# Editing an antibody Fv against HndA

The target is the bacterial NADP-reducing hydrogenase subunit HndA.

Target sequence: MKKENEELLKEFSPEQIEKLDAVIEKYKGKPGGLIPALEEAQMALDYLPMSVQKRISAGLNIPLAQIYGVVTFYSFFTMKPRGRHTVRVCLGTACYVRGGKNISEGIQKEFGVAEGETTEDRRFTYETVRCLGACGLGPVVVIDENVHGKIKPAKVREVLSKYN

Starting Fv, numbered sequentially along each chain: VH: QVQLVQSGAEVKKTGSSVKVSCKASGYSFATGGVHWVRQAPGQALEWMGHFHEGAGFIKYNDKFKGRVTLTVDRSMSTAYMELSSLRSEDTAMYYCKTREGHFEYWGQGTMVTVSS VL: DIVMTQSPDSLAVSLGERATINCKSSQSLSSSSYGRKALTWYQQKPGQPPKLLIYWASRRASGVPDRFSGSGSGTDFTLTISSLQAEDVAVYYCQNAFLSSPTFGQGTKVEIK

Predicted complex (target, then binder):
């Protein structure tokens, strides 16, 4: 209990842990409670790392391997934290030849993240996609829902600076 | 390539039961779930239930209050939806559906007509 | 139970013009502005099963033309068809995408003119 709280407190606030425990209590002893418990836990915490899965396993008396299998099977669930902003770079053929690769490499180098990763300060989650629906504007970077077309590598830092 | 093929149309009397099958190819009900959705003529889609044997999960729409039974036969790669105590308002197209990653697959639908 | 309410019930739009469909849920489908959003859009043509169009509120499914886009968060979501084509005549449904009780909106019929 103390050791589990220490692991969770590295990633989550006491208020979030309280919400997680309320979800566990809600579904304790209820047949078929795993999936709804995971959904409500993810709504409260945004993601389901192993520390959270271990606490759910202990609280609902469900084997950890079963929880992990469900979390990794359904694409809605994620074990990785999300950043406050999502940065998506188009690497479709048109965008790629217009410099999308250089923009992607610049973001990875600047923020120390690979595709699908989140910066340590939780500012950005970096993704790559093949088509963002704005091919005539290539190279394209979409931050949250804001499209930034014809972006040059030199301007990437300036554009990203607008998203705290 | 996932494909779901449902059993043929049925005509039933009120008070009886119907059992609709959904045979999968390229998809395992041992590791994946199945949803059942119905649509009365000219009406909206209505979720009936979700069964995932591997996750130990089953949930029914409370509207059906124990009249729906979802099962899977893993050896036949077939999911079943049974609806009991049929009423005329149960006349609808019944669909099975699955989702694997970001792809979603629907059966062709099974028309069930309930008459007195 | 999450109630999903679409507006309008029907919509007539000239070819090449924009069609906009709204969907409102009775409770939030996102944990935060940046969390994954449990909202799915379907297209259904007469005599066919529904086709997945948009998932996570804004991500297009494979093979869906880029004239389709989704947006929104919390309880308010929008499907936009930027330039309506003849093949887009269909009924459109939103659905809350929680696995435990994924309810549908009542549908919006889109027609040409």
């Amino acid at each position: 209990m103390k050791k589990e709280n220490e692991e969770l407190l590295k990633e989550f606030s006491p208020e979030q842990i309280e919400k997680l425990d309320a979800v566990i209590e809600k579904y304790k002893g209820k047949p078929g409670g795993l999936i709804p418990a995971l959904e409500e836990a993810q709504m409260a915490l945004d993601y389901l790392p192993m520390s959270v899965q271990k606490r759910i396993s202990a609280g609902l008396n469900i084997p950890l391997a079963q929880i992990y299998g469900v979390v990794t099977f359904y694409s809605f669930f994620t074990m990785k934290p999300r950043g406050r902003h999502t940065v998506r770079v188009c690497l479709g053929t048109a965008c790629y030849v217009r410099g999308g690769k250089n923009i992607s490499e610049g973001i990875q180098k600047e923020f120390g993240v690979a595709e699908g990763e989140t910066t340590e300060d939780r500012r950005f989650t970096y993704e790559t996609v093949r088509c963002l629906g704005a091919c005539g504007l290539g190279p394209v970077v979409v931050i949250d829902e804001n499209v930034h077309g014809k972006i040059k590598p030199a301007k990437v830092r300036e554009v990203l600076s607008k998203y705290n | 390539q996932v494909q779901l093929v449902q059993s043929g149309a049925e005509v039933k009397k009120t008070g009886s039961s119907v059992k609709v099958s959904c045979k999968a190819s390229g998809y395992s009900f041992a590791t994946g779930g199945v949803h059942w959705v119905r649509q009365a003529p000219g009406q909206a889609l209505e979720w009936m239930g979700h069964f995932h044997e591997g996750a130990g999960f089953i949930k029914y729409n409370d509207k059906f209050k124990g009249r729906v039974t979802l099962t899977v036969d893993r050896s036949m790669s077939t999911a079943y939806m049974e609806l009991s105590s049929l009423r005329s308002e149960d006349t609808a197209m019944y669909y099975c559906k699955t989702r694997e990653g970001h792809f979603e697959y629907w059966g062709q639908g099974t028309m069930v007509t309930v008459s007195s | 139970d999450i109630v999903m309410t679409q507006s309008p019930d029907s919509l007539a739009v000239s070819l090449g013009e924009r069609a906009t469909i709204n969907c409102k849920s009775s409770q939030s489908l996102s944990s935060s502005s940046y969390g994954r959003k449990a909202l799915t859009w379907y297209q259904q043509k007469p005599g066919q099963p529904p086709k997945l169009l948009i998932y996570w509120a804004s991500r297009r499914a494979s093979g869906v033309p880029d004239r389709f886009s989704g947006s929104g968060s919390g309880t308010d979501f929008t499907l936009t068809i930027s330039s309506l084509q003849a093949e887009d005549v269909a009924v459109y449904y939103c659905q809350n995408a929680f696995l435990s009780s994924p309810t549908f909106g009542q549908g919006t019929k889109v027609e040409i003119k």

All structures and binding effects here are computed predictions, and none has been measured.

## 1. Light Y34R

The starting Fv is the first template, meaning the best design so far. Its light Y34, in CDR-L1, rests against target R84. What does arginine do there?

Result: Predicted affinity is about the same. Arginine also lies against target R84, suggesting that this contact needs no aromatic ring.

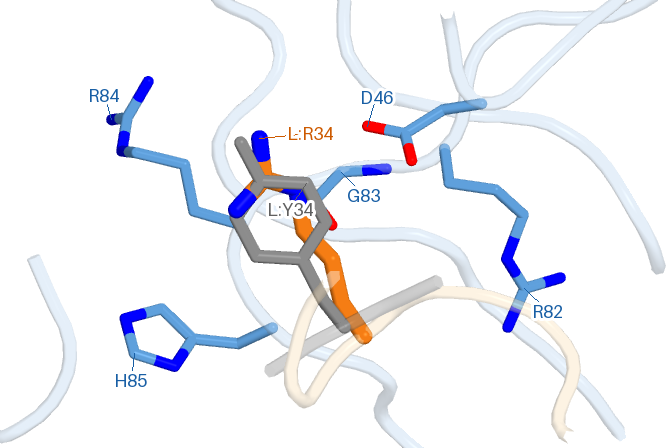
Light Y34R near target R82 and R84, with the old side chain gray, the new one orange and target residues blue. Each close-up shows one of several predicted models, with close polar atoms joined by dashes; some don't hold up in repeat predictions, and the text doesn't count them.

## 2. Light S100W

In CDR-L3, light S100 touches target P36 and hydrogen-bonds to target E39 through both backbone and side chain. How does tryptophan compare?

Result: The mutant is less likely to bind, by the model, and cannot be placed reliably. Tryptophan lacks serine's hydroxyl and may be too bulky here.

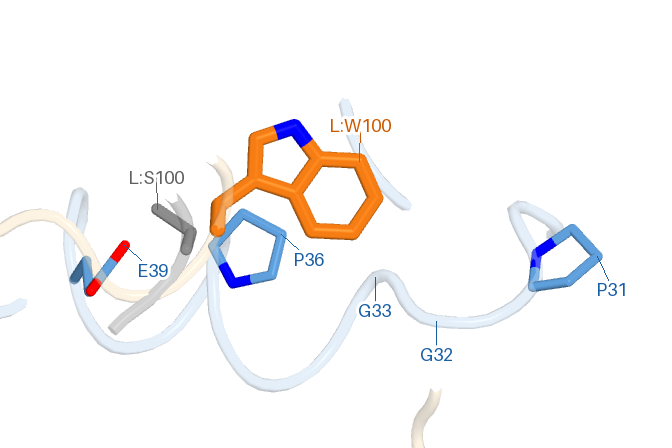
Light S100W near target P36 and E39.

## 3. Heavy G101L

The backbone of heavy G101, in CDR-H3, hydrogen-bonds to target S75. What follows from adding a leucine side chain?

Result: The modelled interaction holds steady. Leucine keeps that bond and adds a backbone bond to target F73, while light R36 reaches target T78. Its own contacts use the main chain, so the side chain may contribute little.

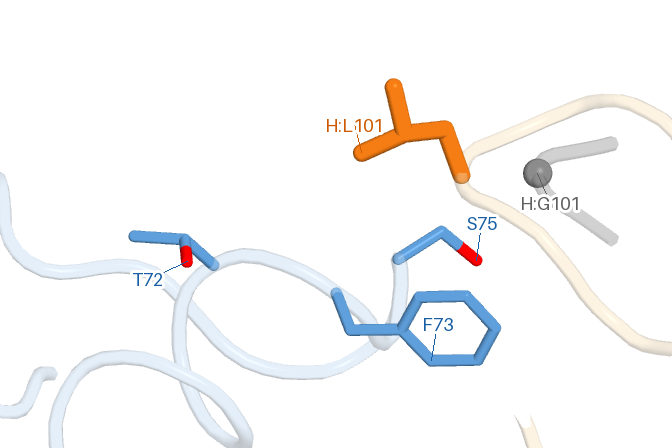
Heavy G101L beside target T72, F73 and S75.

## 4. Light K37R + light F98R

Light K37 in CDR-L1 grazes target F76, while light F98 in CDR-L3 nestles against target E39, M43 and F76. What if both become arginine?

Result: Predicted affinity falls, and no dependable pose emerges. Putting a charge against the nonpolar target M43 and F76 may cost more than pairing with target E39 could return, though neither edit is tested alone.

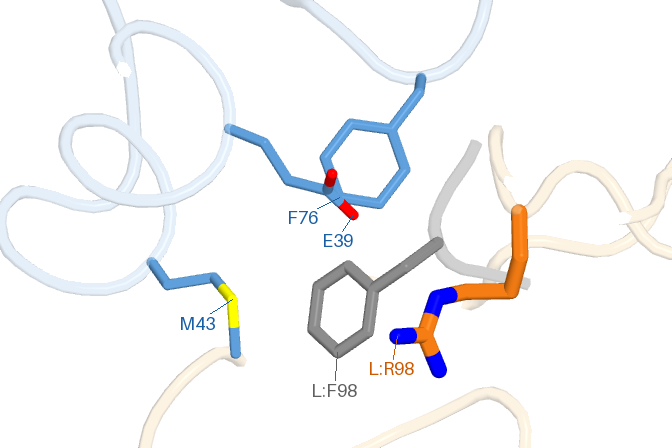
Light F98R with target E39, M43 and F76.

## 5. Heavy G33A + heavy F57R

Heavy G33 in CDR-H1 brushes target Y74, and heavy F57 in CDR-H2 covers target I35 and P36. How does this pair of edits fare?

Result: The modelled interface deteriorates sharply, leaving the pose uncertain. Arginine is probably a poor cover for that hydrophobic patch, and alanine could crowd target Y74. Either or both may be responsible.

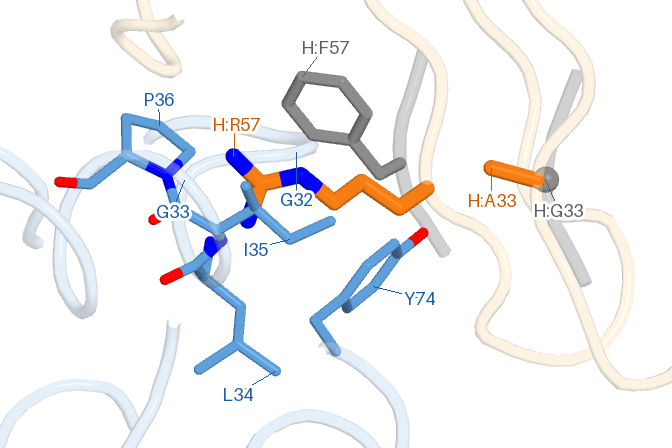
Heavy G33A + heavy F57R laid onto the earlier pose, near target I35, P36 and Y74.

## 6. Heavy R99E

Heavy R99, in CDR-H3, only skims target F73. What happens when its charge is reversed?

Result: Predicted affinity rises greatly, and this mutant becomes the template. Glutamate settles against target Y74, and light R36 gains contact with target T78. A shorter, acidic side chain may fit better beside the target's rings, but no salt bridge appears, and the contacts hardly explain so large a gain.

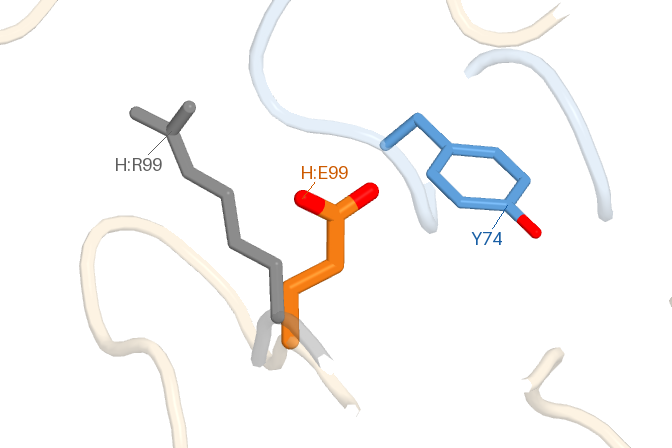
Heavy R99E beside target Y74.

## 7. Light R60Y

Light R60, in CDR-L2, makes glancing contact with target L132 and G133. What does tyrosine change?

Result: Predicted affinity stays level. Tyrosine leans on target R130, which also hydrogen-bonds to the backbones of light V64 and P65. Light Y34 trades target R84 for R82, and light R36 loses a bond to target F77. The gains and losses may cancel.

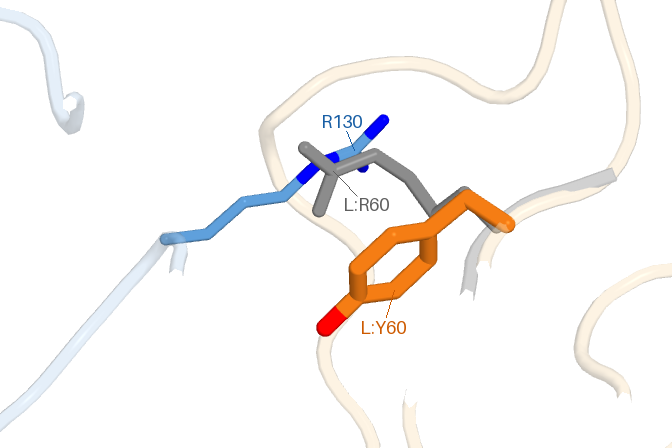
Light R60Y beside target R130, with the old binder laid onto the new pose.

## 8. Heavy T31I

Heavy T31, in CDR-H1, sits at the fringe of target F73. What is the effect of a more hydrophobic isoleucine?

Result: By the model, the mutant is about as likely to bind as the template. Isoleucine does pack against target F73, but that alone seems insufficient.

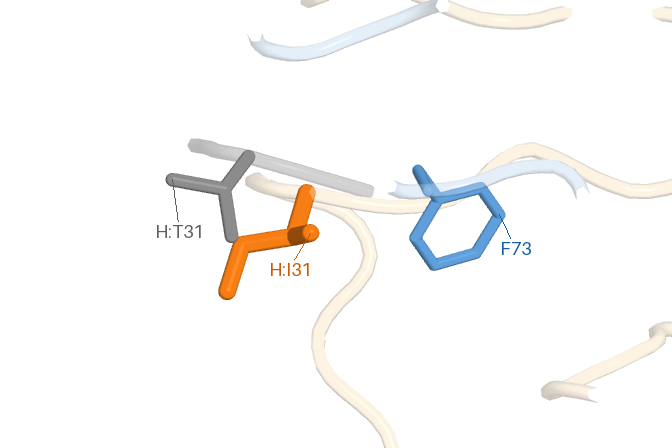
Heavy T31I beside target F73.

## 9. Light L29F + light S31R

In CDR-L1, light L29 brushes target M43, while light S31 rests on it and hydrogen-bonds to target D46. What do larger side chains do here?

Result: The modelled interaction gets much weaker. Neither new residue keeps a stable target contact. Light S33 and K37 find target R82 and F76, respectively, but light Y34 leaves target R84, and light R36 loses its bonds to the backbone of target S75 and F76. The added bulk probably displaces the loop, with neither edit singled out.

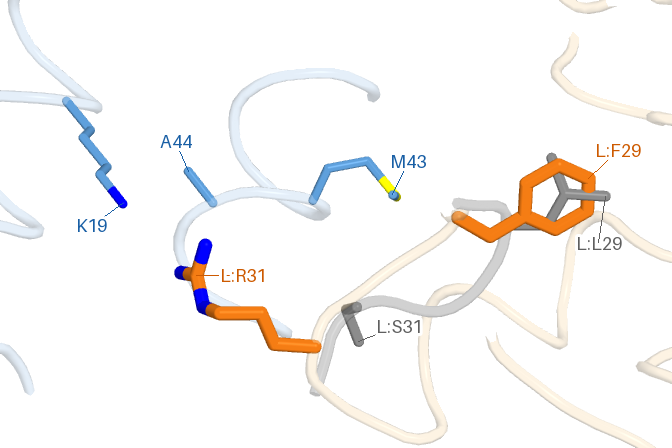
Light L29F + light S31R near target K19, M43 and A44, with the old binder laid onto the new pose.

## 10. Heavy T31R + heavy G54F

Heavy T31 lightly touches target F73, and the backbone of heavy G54, in CDR-H2, hydrogen-bonds to target Q66. How do arginine and phenylalanine compare?

Result: The modelled interface improves, making this the new template. Heavy R31 lies on target F73 and hydrogen-bonds to the backbone of target G69. Heavy F54 keeps its backbone bond and covers target Q66, G69 and V70. Target Y74 exchanges a bond with heavy H50 for one with heavy G33. Fuller coverage of the target helix probably helps, though the credit cannot be divided between the edits.

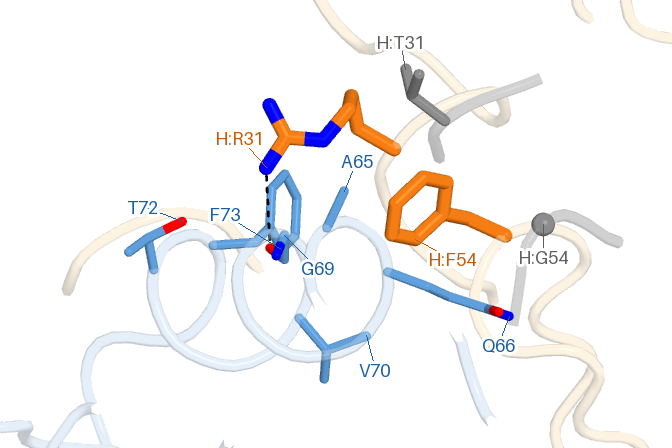
Heavy T31R + heavy G54F along target Q66, G69, V70 and F73.

## 11. Light K37V + light R59Q

Light K37 grazes target F76. In CDR-L2, light R59 forms a salt bridge with target E127 but sits near the like-charged target R82 and R88. What comes of removing both binder charges?

Result: Predicted affinity barely moves. Valine still grazes target F76, glutamine makes no lasting contact, and light S58 stops packing on target E145. Relief from repulsion may offset the lost salt bridge.

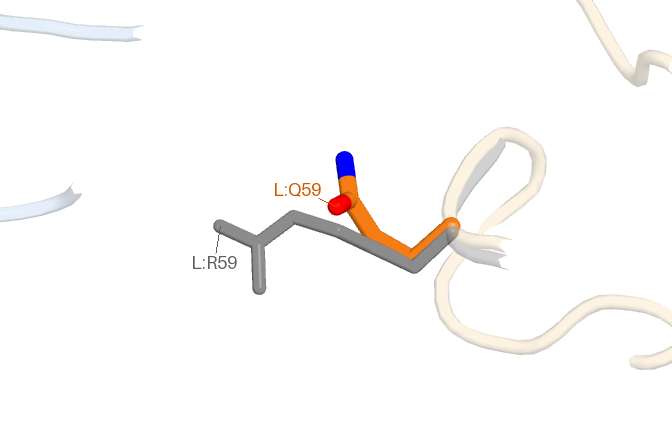
Light R59Q, with the old binder laid onto the new pose and no target residue close enough to draw.

## 12. Light W56V

Light W56, in CDR-L2, lies against target S75 and F76. How does the much smaller valine fare?

Result: The modelled interaction is essentially unchanged. Valine loses steady contact, and light S58 and R59 pack less on the target. New backbone bonds from heavy G101 to target F73 and S75 may compensate.

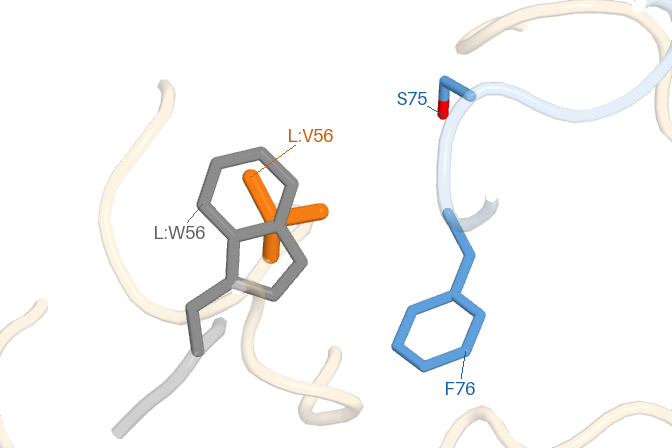
Light W56V near target S75 and F76.

## 13. Heavy H52W

In CDR-H2, heavy H52 touches target I35 and Y74 and hydrogen-bonds to the latter. What does a larger ring do?

Result: Predicted affinity is comparable to the template's. Tryptophan extends to target V70 and F73, but target Y74 loses its bonds to this position and heavy G33, gaining one to light A97. Wider packing seems to balance the lost bonds.

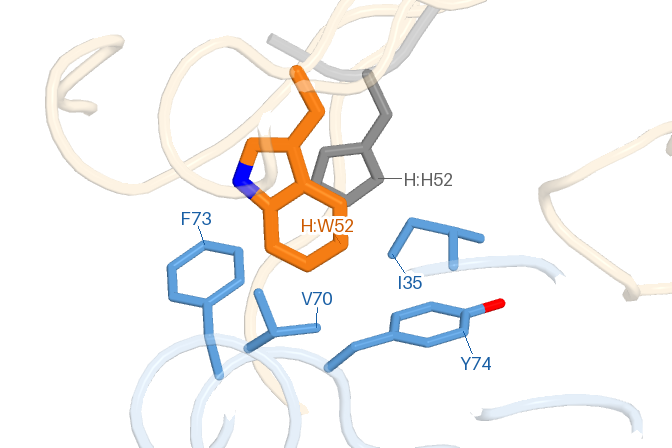
Heavy H52W among target I35, V70, F73 and Y74.

## 14. Light F98L

Light F98 contacts target E39, M43 and F76. What happens with leucine alone in its place?

Result: The modelled interface is neither better nor worse. Leucine gives up target M43 but retains target E39 and F76. Given the earlier mutant containing arginine here, nonpolar character may matter more than the ring.

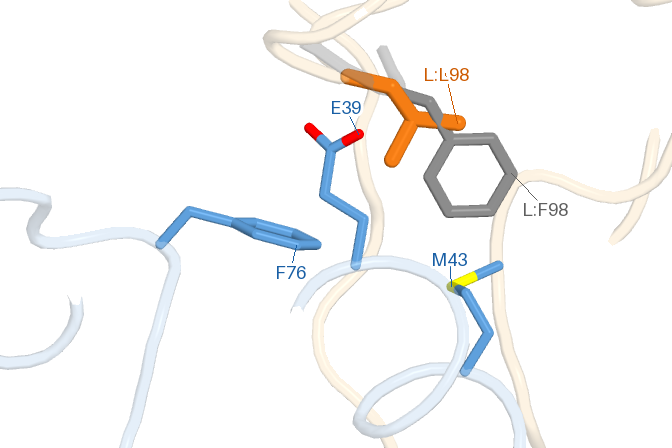
Light F98L with target E39, M43 and F76.

## What does HndA want from a binder?

The best design carries heavy T31R + heavy G54F + heavy R99E. Its predicted affinity is far higher than the starting Fv's, and its modelled interface is moderately confident.

Final sequence: VH: QVQLVQSGAEVKKTGSSVKVSCKASGYSFARGGVHWVRQAPGQALEWMGHFHEFAGFIKYNDKFKGRVTLTVDRSMSTAYMELSSLRSEDTAMYYCKTEEGHFEYWGQGTMVTVSS VL: DIVMTQSPDSLAVSLGERATINCKSSQSLSSSSYGRKALTWYQQKPGQPPKLLIYWASRRASGVPDRFSGSGSGTDFTLTISSLQAEDVAVYYCQNAFLSSPTFGQGTKVEIK

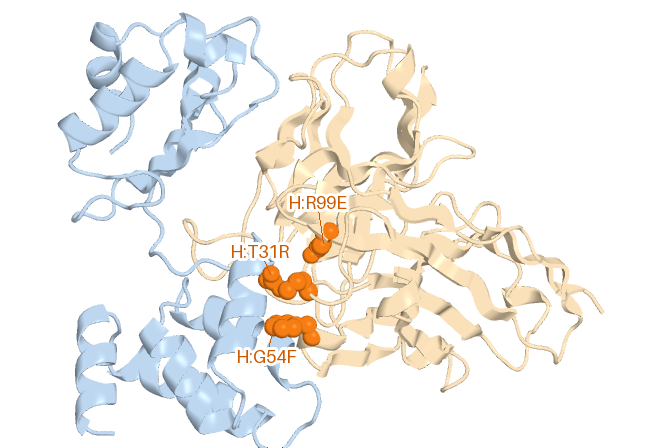
The final complex, with the target pale blue, the binder pale orange and the changed side chains as orange spheres.

The predictions favor glutamate over arginine at heavy 99, beside target Y74, and heavy R31 together with heavy F54 along target Q66 to F73. They also favor keeping hydrophobic cover: heavy F57 over target I35 and P36, a ring at heavy 52, and phenylalanine or leucine at light 98 against target F76. Small polar serines appear to suit light 31 and 100, where they bond to target D46 and E39, respectively.

Avoid bulk at light 100, enlarging light 29 and 31 together, and probably arginine at heavy 57 or light 98, although those were tested only in paired edits. Light 34, 56, 59 and 60 and heavy 101 tolerate the substitutions tried without predicted gain, so an extra contact does not by itself make a better design.